Client: The target is PTS glucose/sucrose transporter subunit IIB from Actinomycetes.

Target sequence: MTTAQPAPPYPGDKYQATAAVLRDLLGGSGNITALEHCVTRLRLSLTERSLVNDTALRDHPAVLGVLERDTFQIIVGPAAVAPLTAALRHLLGPDADS

Starting antibody Fv: VH: QVQLQESGPGLVKPSETLSLTCTVSGFSISGEDWHWVRQAPGKGLEWLGVITDDGITFYNTPFTSRLTISVDTSKNQFSLKLSSVTAADTAVYYCARSGSYYLDHWGQGTLVTVSS VL: EIVLTQSPDFQSVTPKEKVTITCRASQSVLNALHWYQQKPDQSPKLLIKHATQSVSGIPSRFSGSGSGTDFTLTINSLEAEDAATYYCQQTYSESMTFGQGTKLEIK

Folding the sequences together gives this model.
Amino acid sequence: MTTAQPAPPYPGDKYQATAAVLRDLLGGSGNITALEHCVTRLRLSLTERSLVNDTALRDHPAVLGVLERDTFQIIVGPAAVAPLTAALRHLLGPDADS
Amino acid sequence: QVQLQESGPGLVKPSETLSLTCTVSGFSISGEDWHWVRQAPGKGLEWLGVITDDGITFYNTPFTSRLTISVDTSKNQFSLKLSSVTAADTAVYYCARSGSYYLDHWGQGTLVTVSS
Amino acid sequence: EIVLTQSPDFQSVTPKEKVTITCRASQSVLNALHWYQQKPDQSPKLLIKHATQSVSGIPSRFSGSGSGTDFTLTINSLEAEDAATYYCQQTYSESMTFGQGTKLEIK
């Protein structure tokens, strides 16, 4: 679009866009049952592991690593982890917190 | 039960590399994040950086050009190298663990003096 | 960078008194604010997590309050063993930062 006034970058816009992509790569909102974060990583509970697009997730610029421990974990770094968690929670709604 | 112990030379000459190792016992290094924090004599705490158990590092901005943190899970250890040191790098160096959000276990600290 | 400013820098206190220490963040850190105690020649020890939450093994006289930018650590009925330096820490942003510290001494 050639509009004369593109929307200014809002600090949360980049995280909202990233969150939407990650949600889709993780199999959609219905596949995510819990979301926490720590210093470096998101920690997620998933209903169906096979719905994850592993290749696209690992190739995403915001994703620095993917680990599977007691939870599904995405390393995004200390700067991104809190705002990205907030953006994901906004997209998922309150059910993801339970 | 979980113990962290810093080790390395206590005296380093200016312009050389400060090198420390943290040995973790009573707990596996896997699954957690591992930090270095320092405290100059009579001063407050300064966070240096963190390494994940699979080796991804994040450094405090002033240190990005001089700091290397590494991990060796087979030895249950992680390490710090700080290059081109000056007297301003004289401090007690702590290693620490974070599981969730905060530094819940700390080593006892080791004093490193940078002096000719 | 998020700057944490503690107040006071130093306080001389009497046992049994109620002591308050404040931490002000230069921007909101929500509840990602933690308190540590450091006794002389010792490493820091976690006292309060997530602004208000107790930590196992820490005496109940320690409590925290606040959110956003203004936080308080309270010691109800100070004991002599509480002589230490206290630090707040934020874990909200890219570089974790500590406040400059508040030193408590017993009269």

Consultant: All structures and outcomes here are computed predictions, and none is confirmed by experiment.

Client: I number each chain sequentially, with H: for heavy, L: for light and no prefix for the target. The first candidate is H:S100N, in CDR-H3, where the serine's backbone hydrogen-bonds to the backbone of V39. Would the modelled binder hold the target more firmly?

Consultant: No, about as firmly as before in the prediction. Asparagine only grazes C38 and V39, and the hydrogen bond no longer appears, so that bond may matter little. The starting design remains the running best.

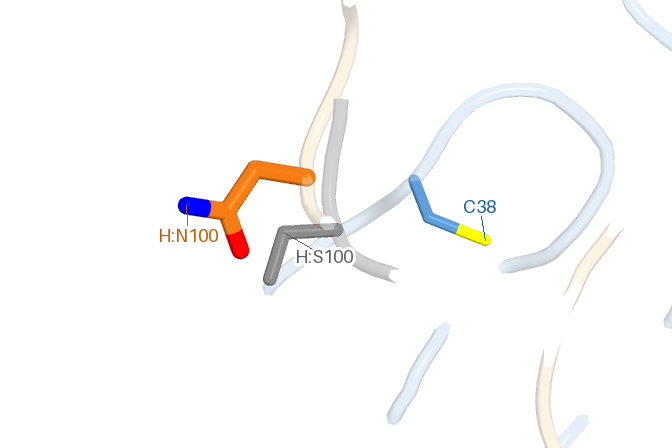
H:S100N beside target C38, with the old side chain in gray, the new one in orange and the target in blue. Here and below, any dashes link polar atoms that lie close in one sampled model; the text goes by what most predictions agree on, which may be fewer bonds.

Client: L:E94, in CDR-L3, rests against A79. Does L:E94F strengthen the predicted hold?

Consultant: No, predicted binding gets much weaker. The binder has no reliable placement, so there are no new contacts to interpret. A rigid aromatic ring may be too bulky beside this target loop, or the glutamate's charge may be useful.

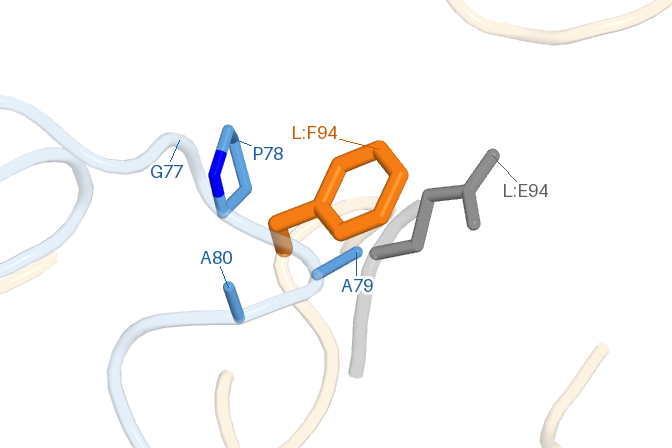
L:E94F laid onto the earlier design's pose, with target G77, P78, A79 and A80.

Client: L:A32, in CDR-L1, has no consistent contact with the target. In the model, does L:A32Y tighten or loosen the complex?

Consultant: It tightens the modelled complex and becomes the running best. Tyrosine hydrogen-bonds to H37 and lies against both H37 and the helix residue A82, while H:T52 gains contact with R41. The long, hydroxyl-tipped side chain probably spans a gap that alanine cannot.

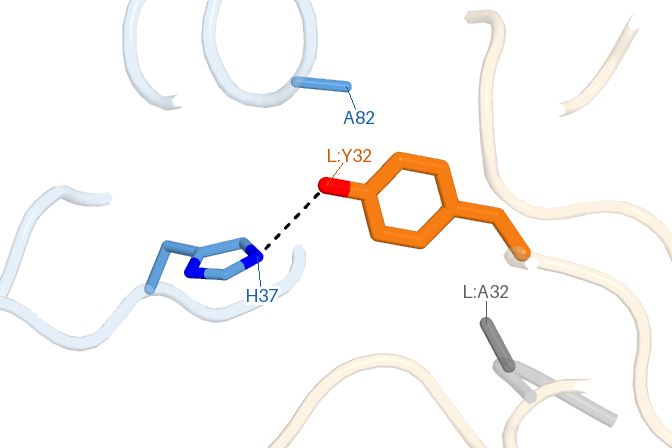
L:A32Y with target H37 and A82.

Client: H:Y101, in CDR-H3, leans on H37 and C38. Is the H:Y101T candidate predicted to bind more strongly?

Consultant: Yes, it is predicted to bind more strongly, and the edit joins L:A32Y in the running best. Threonine keeps C38 but gives up H37, so the contacts alone don't explain the gain. Perhaps a smaller residue eases crowding near H37, which L:Y32 now also touches.

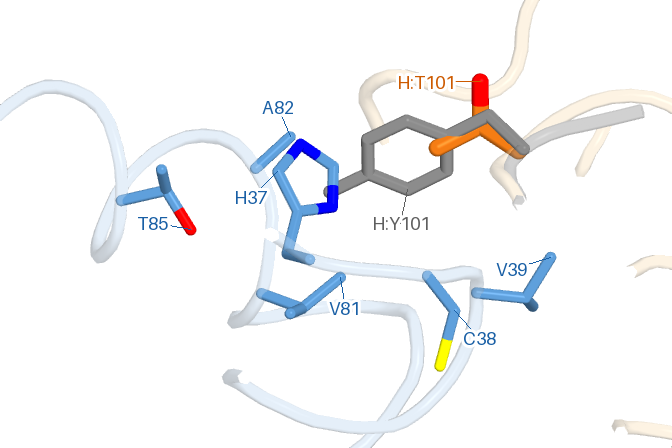
H:Y101T among target H37, C38, V39, V81, A82 and T85.

Client: H:T52, in CDR-H2, sits against T40, R41 and I75. Does H:T52E weaken or strengthen predicted binding?

Consultant: It weakens predicted binding sharply, leaving no trustworthy arrangement of the complex. An acid might seem suited to R41, but H:D33 and H:D53 already pair with that arginine. Glutamate probably brings excess length and charge into a snug site.

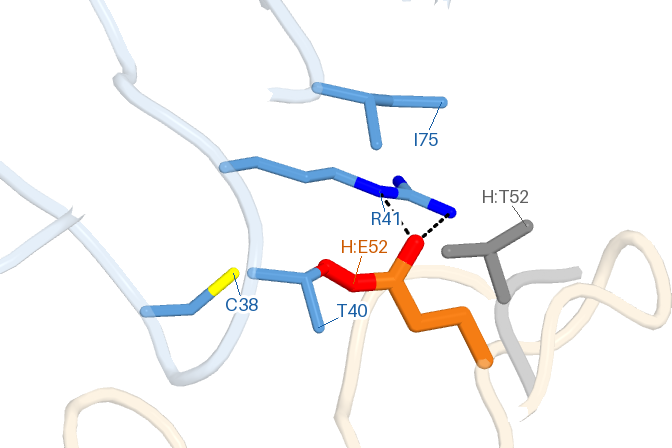
H:T52E with target C38, T40, R41 and I75.

Client: H:T52A shortens that same threonine. Does it give the target a stronger predicted partner than the running best?

Consultant: No, a far weaker one in the model. Alanine just brushes T40 and R41 and misses I75. H:D33 picks up V39, but H:T101 loses C38 and L:E94 loses A79. Together with the glutamate result, this suggests the site needs filling by something close to threonine in size.

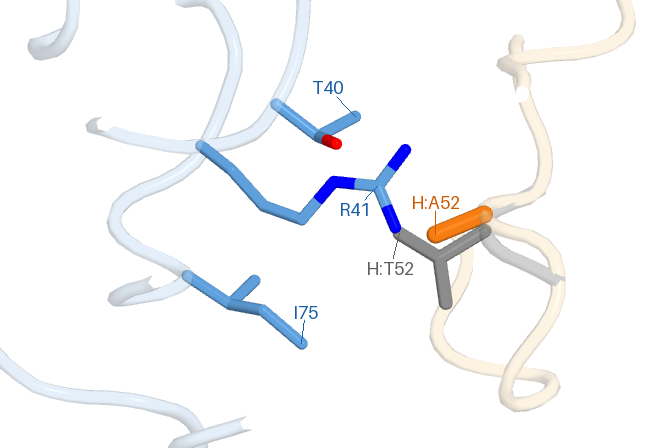
H:T52A with target T40, R41 and I75.

Client: H:D33, in CDR-H1, forms a salt bridge with R41, touches and hydrogen-bonds to T40, and also bonds to the backbone of V39 and T40. With H:D33A, would the modelled binder hold on more firmly?

Consultant: No, far less firmly by prediction, and its position on the target becomes uncertain. Alanine's methyl group can neither accept hydrogen bonds nor balance arginine's charge, so the edit likely removes a central anchor.

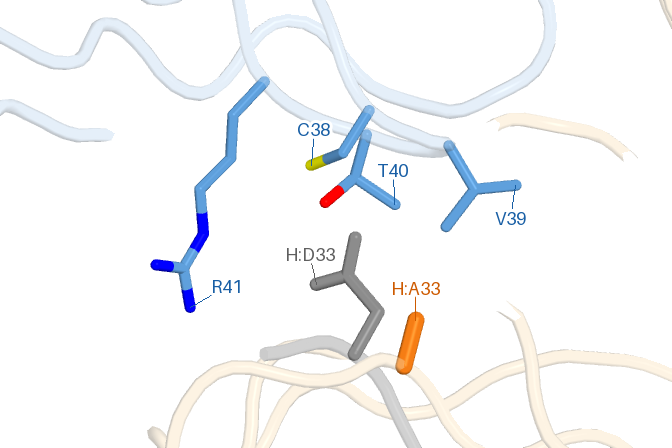
H:D33A with target C38, V39, T40 and R41.

Client: L:Y32A restores alanine where tyrosine hydrogen-bonds to H37 and covers H37 and A82. With H:T101 now present, does that strengthen the computed hold?

Consultant: No, computed binding gets weaker. Alanine again makes no lasting contact, and L:E94 loses A79, although L:L30 gains P8. The tyrosine evidently still contributes alongside H:T101, and it stays.

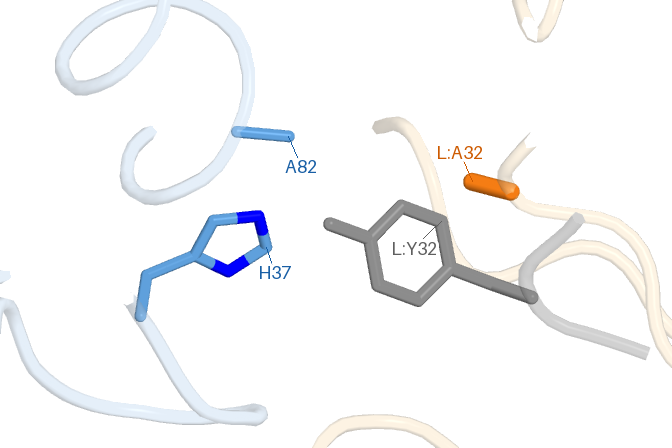
L:Y32A with target H37 and A82.

Client: H:I56, in CDR-H2, meets I75 on a target strand. Does H:I56G tighten or loosen the modelled complex?

Consultant: It loosens the modelled complex greatly. Glycine has no side chain and keeps no regular contact with the target. The likely cost is lost hydrophobic packing between the isoleucines, possibly compounded by a floppier loop.

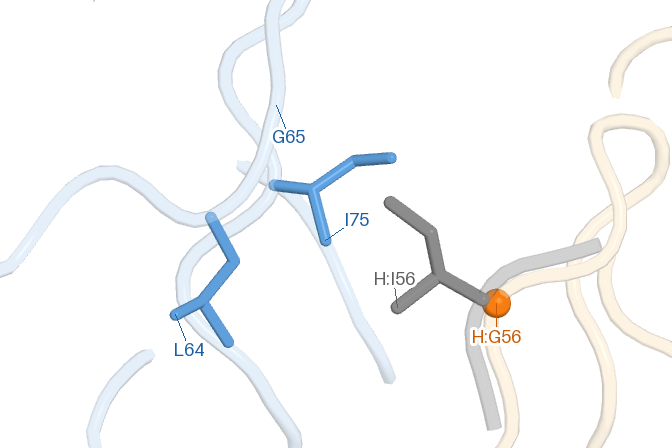
H:I56G with target L64, G65 and I75.

Client: L:S93, in CDR-L3, only skims P78. Is the L:S93G candidate predicted to bind more strongly?

Consultant: Yes, stronger binding is predicted, and the running best now carries H:Y101T/L:A32Y/L:S93G. Glycine skims P78 just as serine does, so the contacts offer no explanation. Its backbone freedom might let the loop settle more comfortably.

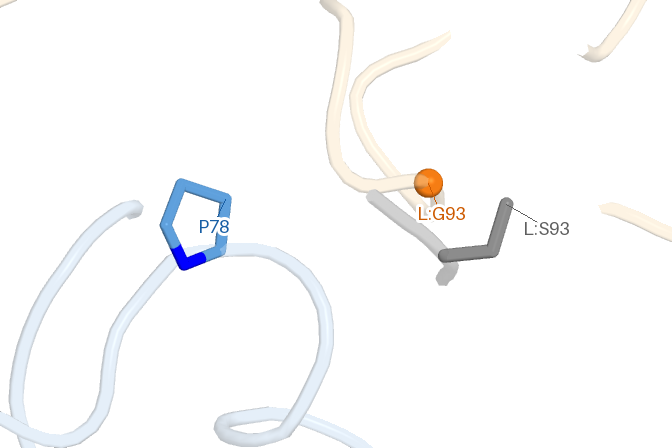
L:S93G beside target P78.

Client: H:F58, in CDR-H2, lies across T40, L64, I75, G77 and P78. Does H:F58D weaken or strengthen binding in the model?

Consultant: It weakens modelled binding severely, and no dependable binding geometry emerges. The phenyl ring covers a broad, largely nonpolar patch. Aspartate is probably too small to do that, and burying its charge there would be costly.

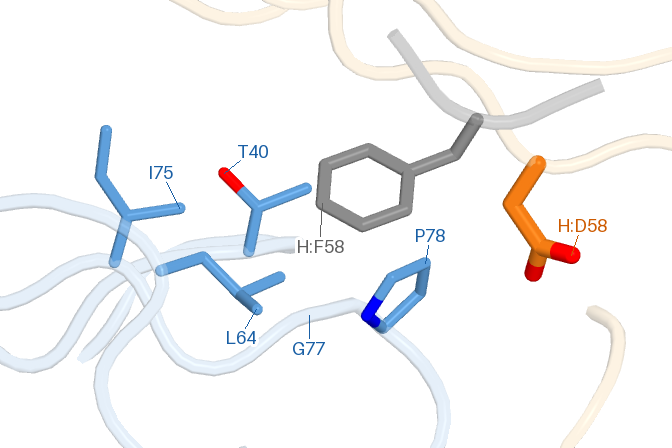
H:F58D with target T40, L64, I75, G77 and P78.

Client: H:D33K replaces the aspartate that hydrogen-bonds to T40 and pairs with R41. Is this candidate expected to be a stronger partner than the running best?

Consultant: No, it is expected to be a much weaker one, and the model cannot place it with confidence. Lysine would put a long, positive side chain near a positive arginine. Since alanine also fares badly, losing the aspartate's interactions may be damaging enough even without repulsion.

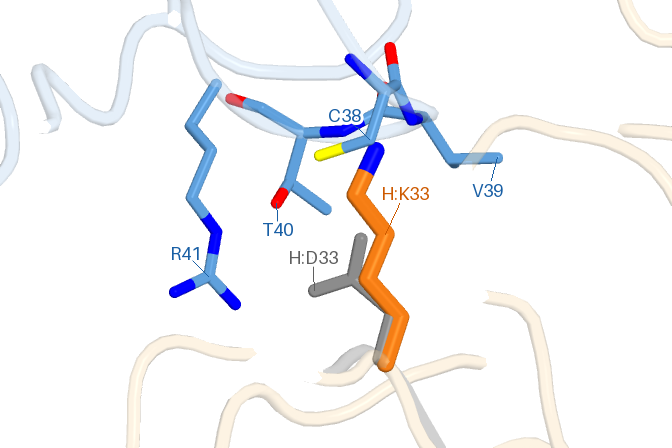
H:D33K laid onto the earlier design's pose, with target C38, V39, T40 and R41.

Client: L:Y32N puts a smaller polar residue in place of the tyrosine against H37 and A82. Does it tighten or loosen the computed complex?

Consultant: It loosens the computed complex. Asparagine scarcely reaches either target residue. Taken with alanine, this suggests that the position depends on tyrosine's reach and ring surface, and that being able to hydrogen-bond is not enough.

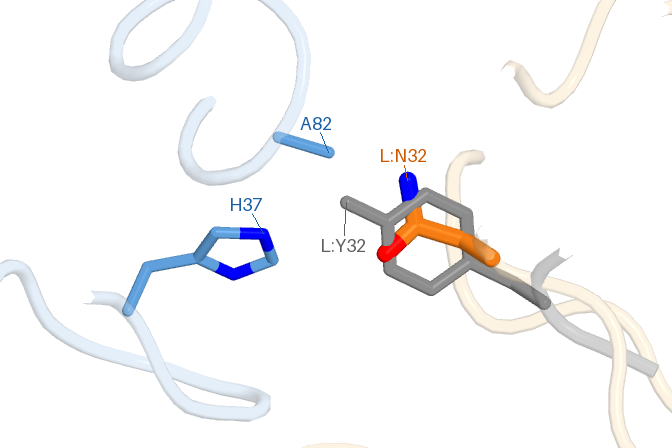
L:Y32N with target H37 and A82.

Client: H:S98, in CDR-H3, makes only glancing contact with V39. Is H:S98M predicted to bind more strongly?

Consultant: No, it is predicted to bind more weakly. Methionine does settle against V39, and H:T101 gains contact there too, so the contacts don't account for the decline. The larger side chain may strain the loop.

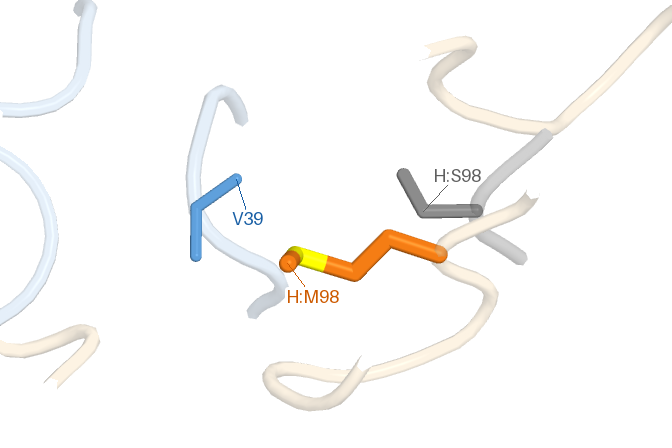
H:S98M beside target V39.

Client: H:I56Y puts an aromatic ring where isoleucine meets I75. Does it weaken or strengthen predicted binding?

Consultant: It weakens predicted binding, though less drastically than glycine does. Tyrosine touches G65 as well as I75, and H:D33 gains a hydrogen bond to the V39 backbone, but H:T52 loses I75. Both edits at this position fit a preference for a medium-sized hydrophobic residue that reaches I75 without disturbing its neighbors.

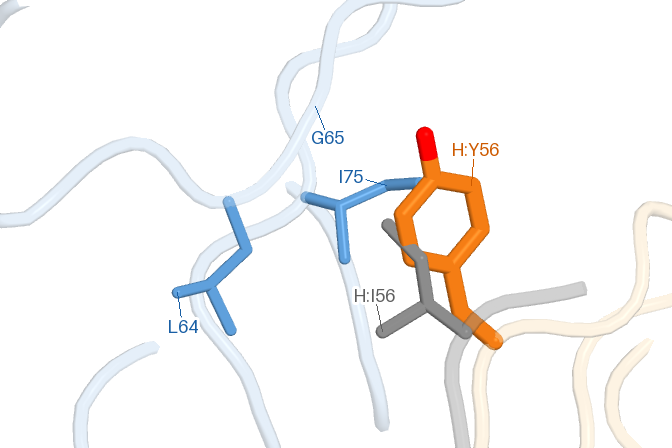
H:I56Y with target L64, G65 and I75.

Client: Which design is best overall?

Consultant: The one carrying H:Y101T/L:A32Y/L:S93G. It is predicted to bind far better than the starting design, and its interface is modelled with confidence.

Final sequence: VH: QVQLQESGPGLVKPSETLSLTCTVSGFSISGEDWHWVRQAPGKGLEWLGVITDDGITFYNTPFTSRLTISVDTSKNQFSLKLSSVTAADTAVYYCARSGSTYLDHWGQGTLVTVSS VL: EIVLTQSPDFQSVTPKEKVTITCRASQSVLNYLHWYQQKPDQSPKLLIKHATQSVSGIPSRFSGSGSGTDFTLTINSLEAEDAATYYCQQTYGESMTFGQGTKLEIK

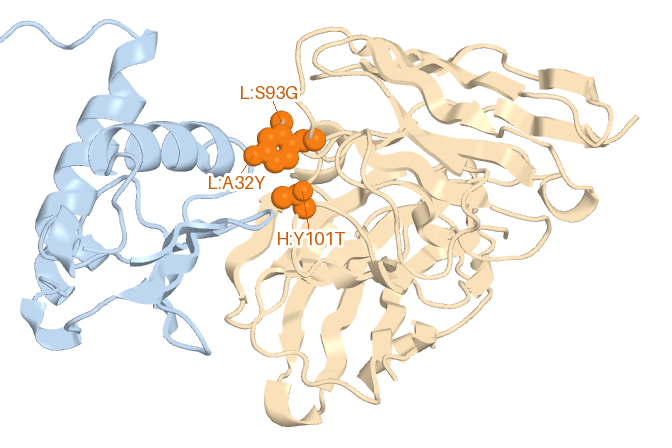
The whole final complex, with the target in pale blue, the binder in pale orange and the H:Y101T/L:A32Y/L:S93G positions as orange spheres.

Client: What does this target want from a binder?

Consultant: The predictions favor a heavy-chain core that combines charge pairing with fitted packing. Aspartate at H:33 engages T40 and R41, aromatic H:F58 covers the patch around L64, I75 and P78, compact H:T52 fits against T40, R41 and I75, and hydrophobic H:I56 meets I75. H:D53 also forms salt bridges with R41 and R69, though no candidate tests it.

Around that core, they favor tyrosine at L:32 to reach H37 and A82, and glutamate over phenylalanine at L:94. Small residues suit several loop positions: threonine at H:101, serine at H:98 and glycine at L:93. H:100 accepts serine or asparagine about equally.

They argue against removing or reversing the charge at H:33, putting acids at H:52 or H:58, shrinking H:52, H:56 or L:32, and adding bulk at H:56, H:98 or L:94. Extra contacts alone do not ensure better predicted binding, so each side chain should match both the space and the chemistry of its site.